# Reading substitutions in a minibinder for a PIG-L deacetylase

The starting design is a 75-residue minibinder, modelled with its third strand lying along a strand of its target, a PIG-L deacetylase family protein from Thermogemmatispora sp. All structures and binding effects here are computed, not measured, and may be mistaken.

Target sequence: MPESTSSVLLPPGGQRILVVQAHPDDAEHLCGGTIALLAREGKEVHYLLVTRGDKGSDDPHLPPEHLARIREQEQREAASVLGVQTVTFLEGYSDGEVEPCLQLRREIALVIRQLRPDVVFTFDPWKKDEVHPDHRAVGICTVDAIACARGLWYYPEQLQDGITPHAVRQIYY

Starting binder: MDEELRRRAVEAGKRIFLGMAGVPPTEVTVEISLDPDNILRVRWSARYPDGSTRSVVVEGPLESVEAELDSIRRN

The two are predicted to dock like this:
Amino acid sequence: MPESTSSVLLPPGGQRILVVQAHPDDAEHLCGGTIALLAREGKEVHYLLVTRGDKGSDDPHLPPEHLARIREQEQREAASVLGVQTVTFLEGYSDGEVEPCLQLRREIALVIRQLRPDVVFTFDPWKKDEVHPDHRAVGICTVDAIACARGLWYYPEQLQDGITPHAVRQIYY
Amino acid sequence: MDEELRRRAVEAGKRIFLGMAGVPPTEVTVEISLDPDNILRVRWSARYPDGSTRSVVVEGPLESVEAELDSIRRN
Repeated sequence: MPESTSSVLLPPGGQRILVVQAHPDDAEHLCGGTIALLAREGKEVHYLLVTRGDKGSDDPHLPPEHLARIREQEQREAASVLGVQTVTFLEGYSDGEVEPCLQLRREIALVIRQLRPDVVFTFDPWKKDEVHPDHRAVGICTVDAIACARGLWYYPEQLQDGITPHAVRQIYY
Repeated sequence: MDEELRRRAVEAGKRIFLGMAGVPPTEVTVEISLDPDNILRVRWSARYPDGSTRSVVVEGPLESVEAELDSIRRN
């Protein structure tokens, strides 16, 4: 058989990838094998985690802060195996408590302007069978942040020290 | 811990937290660690004039995180 169709076709010049996630392990659901292929092809892959996944267990002997530390370590280990360049955690949000808000949009827009990704992977804001509220909130804020990051007048305080607007070329869900 | 790295991290933090809130922070704190596997972890915390706080962590191979500290990515 000729080469399989597991490859992801990216636009020309697509060298930096940002995966915007709500919780540790979300990337495996969004784009698991695709991330490994992209890293193997020499693409720069970066993760942004909105939460540390602190409430993802029903075990009463595993309180949120303890779970968050475990999930962070697991994410670090998984990212290292896949060849992810950096992992960023926003530490102001808790699992199950993420709302689509202007503050989160601003923070994601900042990351986009600083990192300048050509491609962003995130949750489809319109997926009808999405059951986790954080996935929808992160998807909405990320799509809106992409629109904001390309303009001069959205969050202009972010445009300093050589930082300029940035236009993401492709979004994948 | 390299004093130059700490200084670069503090400067990066000032930019990050201005961008996150739209106002300059009144205080920025940086915690840096490098593990034996050459993984650098930088944790920033900031306080703002209204008393609110924000925190961000970036981690990865030393060279990757250092590039982000200096990063105004060109083009």

Binder Ser55, Val57 and Glu59 make backbone hydrogen bonds with target Glu91, Phe89 and Val87, respectively. The binder's first helix reaches target Glu107 and Gln158, while its second meets target Gln85 and Thr86. Each trial alters the parent, meaning the best binder so far.

## Trial 1

Should alanine 12 to arginine, glycine 19 to alanine and glutamate 68 to tryptophan be considered a gain-of-binding combination? No, it is predicted to lose binding.

Binder Ala19 keeps the backbone bond to target Gln158 and adds packing on Leu110, while binder Arg12 only grazes the target. Binder Trp68 reaches target Leu115 but gives up the hydrogen bond to Thr86, a possible cost.

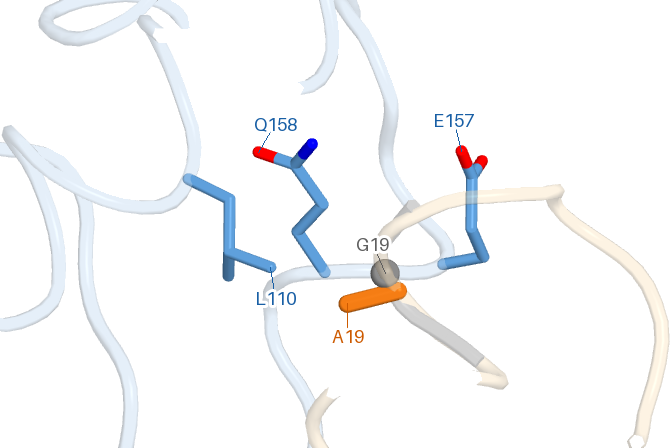
Glycine 19 to alanine near target Leu110, Glu157 and Gln158, with the old side chain gray, the new one orange and target residues blue. The close-ups each come from a single predicted structure, whose polar contacts are dashed; the text counts only contacts that most of the models share.

## Trial 2

Weaker or stronger: the binder with leucine 18 to asparagine and glutamate 59 to lysine? Much weaker, by prediction.

No reliable pose emerges. In the parent, Leu18 rests on target Glu157 and Glu59 forms a salt bridge with target Arg76, which a lysine would probably repel.

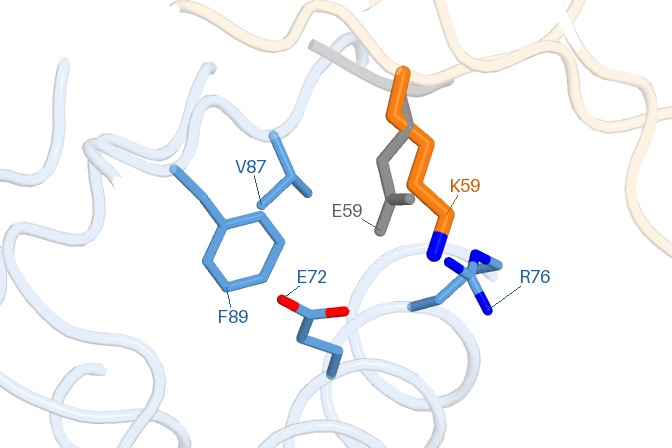
Glutamate 59 to lysine, laid onto the parent's pose near target Glu72 and Arg76.

## Trial 3

With glycine 19 to isoleucine, glycine 22 to asparagine and arginine 43 to lysine, is binding tightened or loosened? Greatly loosened, by the look of the prediction.

The binder cannot be placed with confidence. The parent's Gly19 hydrogen-bonds to target Gln158, Gly22 skims target Arg106, and Arg43 pairs with target Glu91. Crowding where the glycines sat is plausible but unproven.

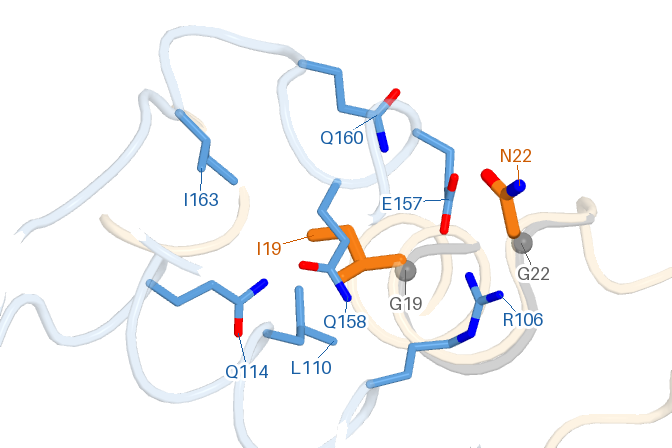
Glycine 19 to isoleucine and glycine 22 to asparagine, laid onto the parent's pose near target Arg106, Leu110 and Gln158.

## Trial 4

Would you expect methionine 20 to arginine and glutamate 68 to leucine to help this binder engage the target? No, they are predicted to hinder it severely.

Binder Arg20 gains a salt bridge with target Glu107 but loses methionine's backbone bond to Gln103. Binder Leu68 cannot hydrogen-bond to target Thr86, and binder Gly19 lets go of target Gln158. The lost bonds may outweigh the new charge pair.

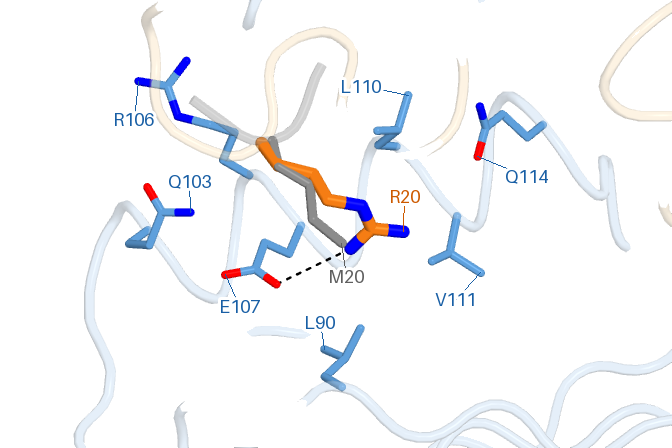
Methionine 20 to arginine near target Gln103, Glu107 and Leu110.

## Trial 5

Assume isoleucine 16 to leucine, leucine 18 to arginine and glycine 19 to tyrosine were introduced. Is binding predicted to drop? Yes, it is.

Binder Tyr19 spreads from target Leu110 to Ile163 and hydrogen-bonds to Asp161, but the backbone bond to Gln158 disappears. Binder Arg18 loses the packing on target Glu157, and position 16 remains marginal. Broader contact need not mean a better fit.

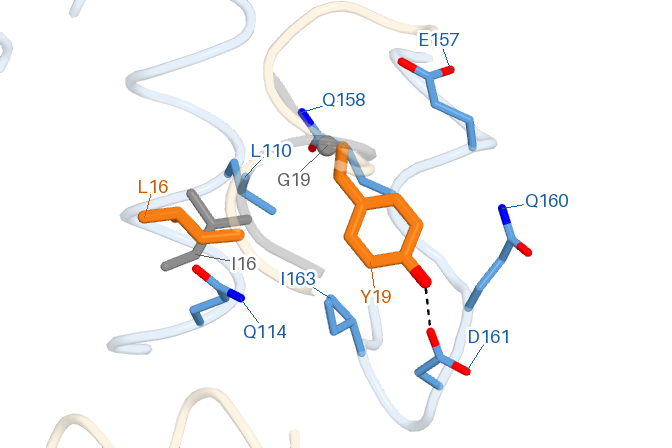
Glycine 19 to tyrosine and isoleucine 16 to leucine near target Leu110, Gln158 and Asp161.

## Trial 6

How does the variant with valine 57 to threonine, valine 58 to isoleucine and glutamate 59 to isoleucine bind compared with the parent? It is predicted to bind more tightly, and becomes the parent.

Binder Ile59 trades the salt bridge with target Arg76 for packing on Phe89, while still resting on the arginine. Binder Thr57 adds a hydrogen bond to target Glu91, and binder Ile58 lies on target Thr88. All three side chains are beta-branched, which may suit the paired strand.

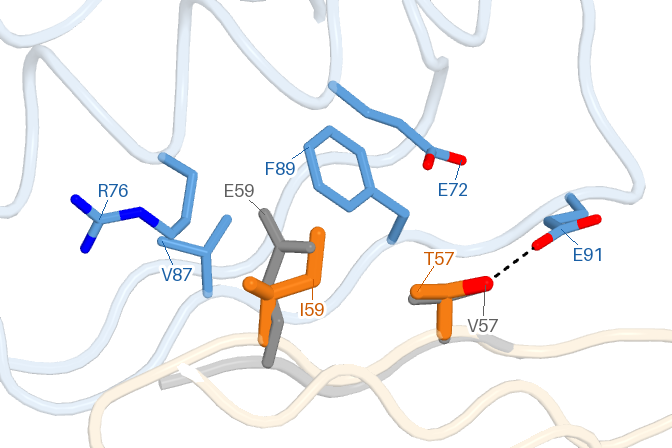
Glutamate 59 to isoleucine and valine 57 to threonine near target Arg76, Phe89 and Glu91.

## Trial 7

Should serine 55 to alanine with serine 64 to asparagine be considered a gain-of-binding variant? Yes, it gains predicted binding, and both substitutions carry forward.

Binder Ala55 keeps the backbone bond and packing with target Glu91. Binder Asn64 hydrogen-bonds to the backbone of target Gln85, replacing serine's bond to that residue and perhaps anchoring the second helix better.

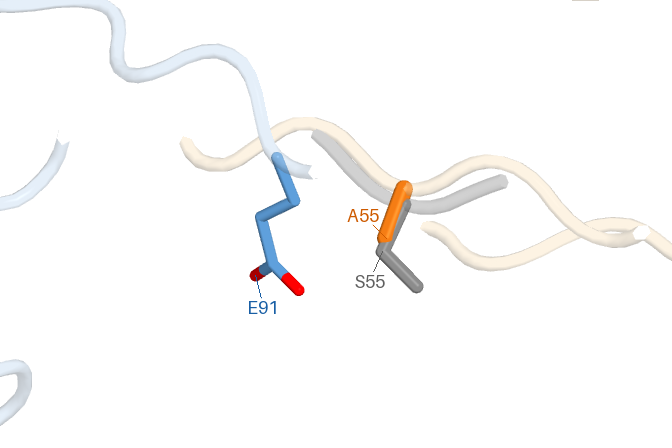
Serine 55 to alanine beside target Glu91.

## Trial 8

Weaker or stronger: the binder with arginine 41 to phenylalanine, valine 56 to glycine and glutamate 68 to lysine? Far weaker, as modelled.

The binder adopts another pose, with Lys68 brushing target Pro12. Binder position 41 loses its salt bridge with target Glu72, and position 68 its bond to target Thr86. Flexible glycine may also unsettle the pairing strand.

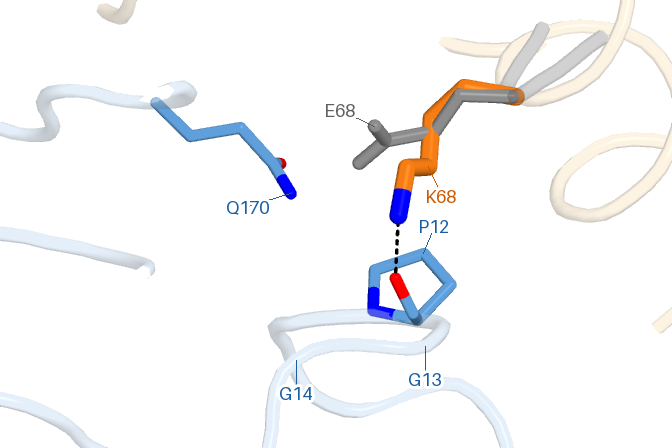
Glutamate 68 to lysine near target Pro12, Gly13 and Gln170, with the parent laid onto the new pose.

## Trial 9

With isoleucine 59 to glutamate and asparagine 64 to threonine, is binding tightened or loosened? Sharply loosened, the prediction suggests.

Binder Glu59 regains the salt bridge with target Arg76 but stops packing on Glu72 and Phe89. Binder Thr64 bonds to target Gln85, though no longer to its backbone. The charge pair seems poor compensation for these losses.

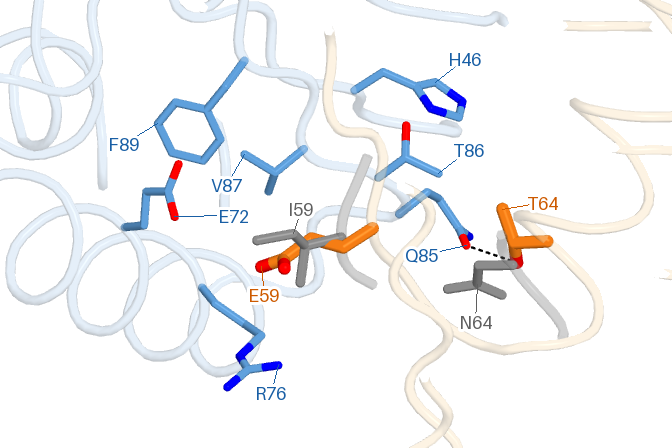
Isoleucine 59 to glutamate and asparagine 64 to threonine near target Arg76, Gln85 and Phe89.

## Trial 10

Would you expect isoleucine 59 to histidine and proline 61 to glutamate to help engagement? No, the prediction is that they hinder it greatly.

No dependable pose is found. Histidine may fit badly where the parent's Ile59 nestles among target Glu72, Arg76 and Phe89. Binder Pro61 only grazes target Gln85, but could help shape the binder.

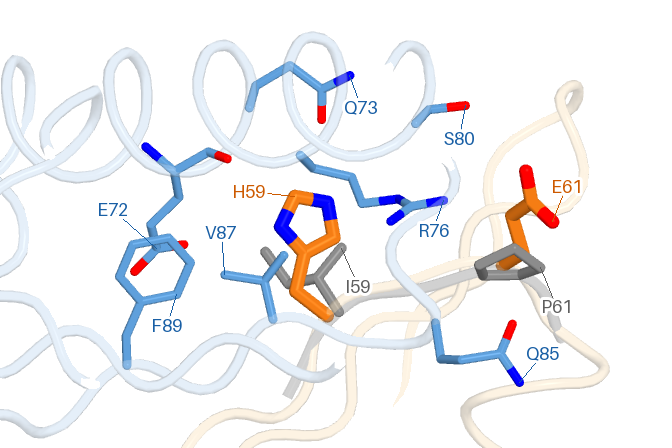
Isoleucine 59 to histidine and proline 61 to glutamate, laid onto the parent's pose near target Arg76, Gln85 and Phe89.

## Trial 11

Assume leucine 18 to isoleucine, arginine 54 to serine and asparagine 64 to lysine were introduced. Is binding predicted to drop? Yes, it is expected to fall.

Binder Ser54 loses arginine's salt bridge with target Glu107 and its packing on Gln103. Binder Lys64 touches target Gln85 without hydrogen-bonding. Binder Ile18 gains packing on target Glu157, apparently too little to compensate.

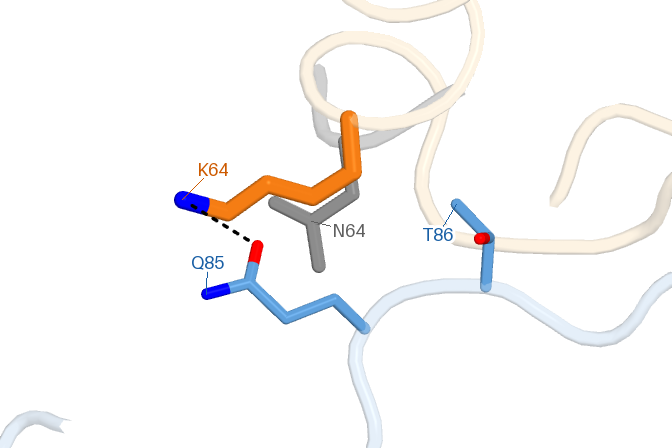
Asparagine 64 to lysine near target Gln85 and Thr86.

## Trial 12

How does the variant with threonine 57 to valine, isoleucine 59 to glutamate and asparagine 64 to serine compare with the parent? It is predicted to bind far more weakly.

Binder Val57 keeps its backbone bond to target Phe89. As in trial 9, binder Glu59 swaps packing for a salt bridge with target Arg76, and position 64 loses its hold on the backbone of target Gln85. Either shared change could be responsible.

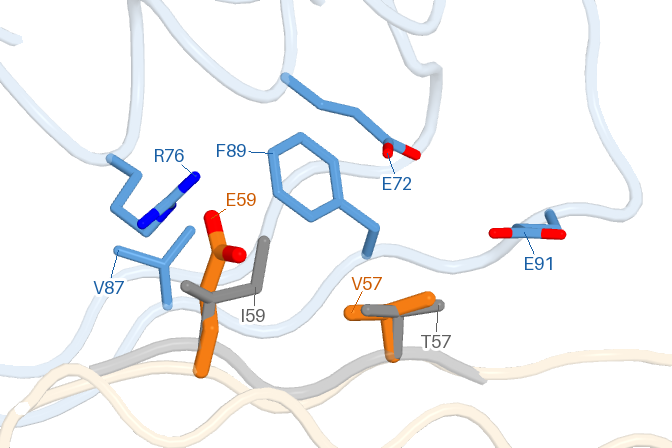
Isoleucine 59 to glutamate and threonine 57 to valine near target Arg76, Phe89 and Glu91.

## Trial 13

Should threonine 26 to alanine with isoleucine 59 to threonine be considered a gain-of-binding variant? No, predicted binding is about the same, and the parent stays.

Binder position 26 lies outside the interface. Binder Thr59 loses packing on target Glu72 and Phe89 but hydrogen-bonds to Arg76. An uncharged, beta-branched side chain may therefore matter more here than packing on the target's aromatic ring.

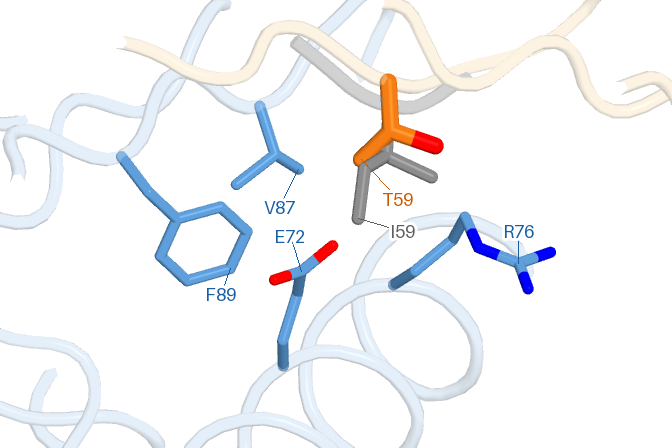
Isoleucine 59 to threonine near target Glu72, Arg76 and Phe89.

## Trial 14

Weaker or stronger: the binder with glutamate 4 to aspartate, serine 71 to leucine and arginine 73 to leucine? Stronger, by prediction, so this becomes the parent.

Binder Ser71 only skimmed target Gln114, whereas Leu71 packs against target Leu115, as binder Glu68 now does too. Binder positions 4 and 73 make no lasting contact. The hydrophobic pairing is a likely explanation, though it is not tested alone.

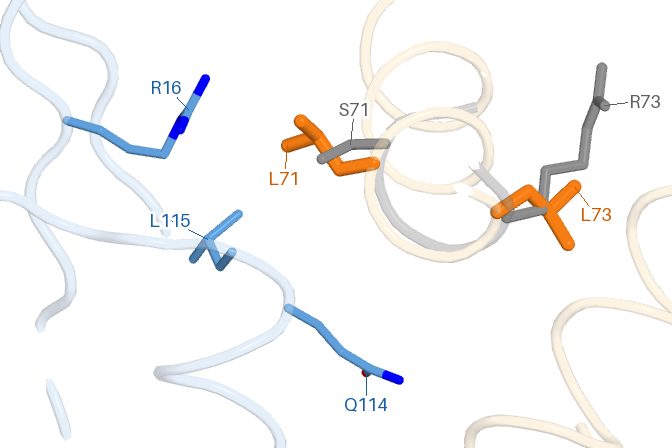
Serine 71 to leucine and arginine 73 to leucine near target Arg16, Gln114 and Leu115.

## Trial 15

With arginine 15 to glutamate, arginine 54 to valine and arginine 74 to tryptophan, is binding tightened or loosened? Greatly loosened, going by the model.

No convincing pose remains. The parent's Arg15 and Arg54 form salt bridges with target Asp161 and Glu107, respectively. Losing these probably outweighs any relief from removing binder Arg74 beside the like-charged target Arg116.

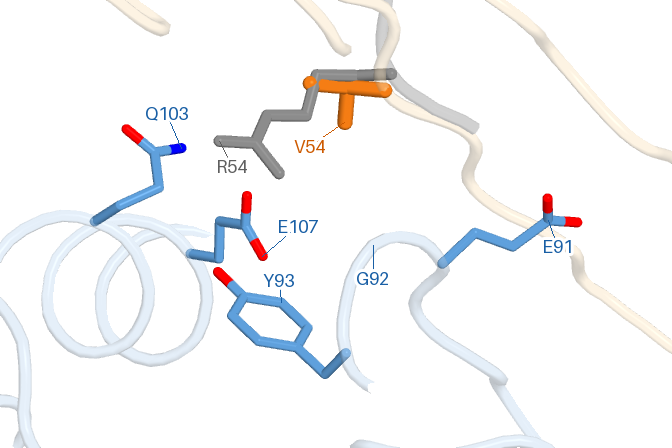
Arginine 54 to valine, laid onto the parent's pose near target Gln103 and Glu107.

## Trial 16

Would you expect alanine 55 to leucine, glutamate 68 to valine and isoleucine 72 to leucine to help engagement? No, they are predicted to hinder it.

Binder Leu55 and Leu72 preserve the contacts with target Glu91 and Gln114. Binder Val68, however, loses the bond to target Thr86, and neither it nor binder Leu71 packs on target Leu115. The second helix probably sits less securely.

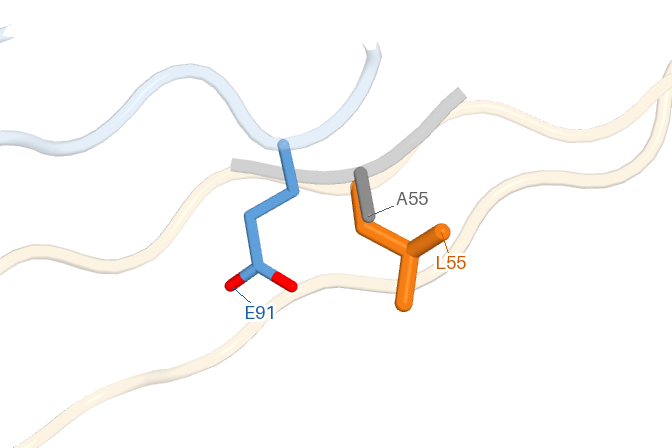
Alanine 55 to leucine beside target Glu91.

## Trial 17

Assume aspartate 2 to glutamate, threonine 57 to valine and asparagine 64 to serine were introduced. Is binding predicted to drop? Yes, and steeply.

In a different pose, binder Val57 pairs with target Ile171 instead of Phe89, and binder Ser64 loses contact. Binder position 2 stays clear of the target. The contacts do not explain the move, since the starting design also has Val57 and Ser64.

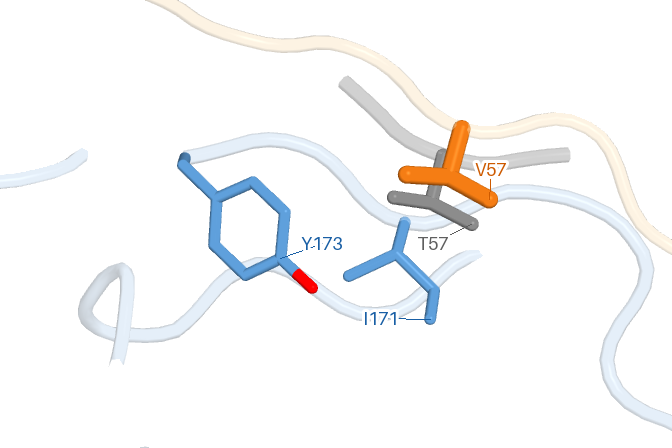
Threonine 57 to valine near target Ile171 and Tyr173, with the parent laid onto the new pose.

## What this target wants from a binder

The best design comes from trial 14 and retains the substitutions of trials 6 and 7. It has a confidently modelled interface and is predicted to bind far better than the start.

Final binder: MDEDLRRRAVEAGKRIFLGMAGVPPTEVTVEISLDPDNILRVRWSARYPDGSTRAVTIIGPLENVEAELDLILRN

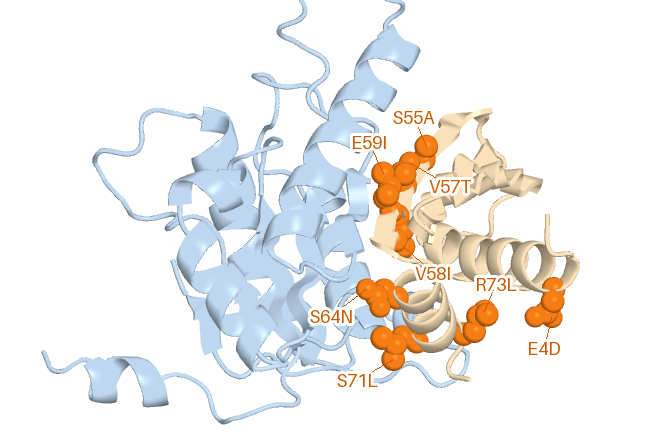
The final complex, with the target pale blue, the binder pale orange and side chains that differ from the start as orange spheres.

The predictions favor a binder strand whose positions 55, 57 and 59 pair with the backbone of target Glu91, Phe89 and Val87. The preferred strand has alanine at 55, threonine at 57, isoleucine at 58 and an uncharged, beta-branched isoleucine or threonine at 59.

On the binder's second helix, they favor Asn64 for the backbone of target Gln85, Glu68 for target Thr86 and hydrophobic Leu71 for target Leu115. The first helix fares best with Gly19 and Met20, close to target Gln158 and Gln103. Binder arginines 15, 41, 43 and 54 complement target Asp161, Glu72, Glu91 and Glu107, respectively.

The predictions discourage replacing those arginines or Glu68, enlarging Gly19, and putting a charge or histidine at binder position 59. Because substitutions always come in groups here, each of these preferences remains an inference.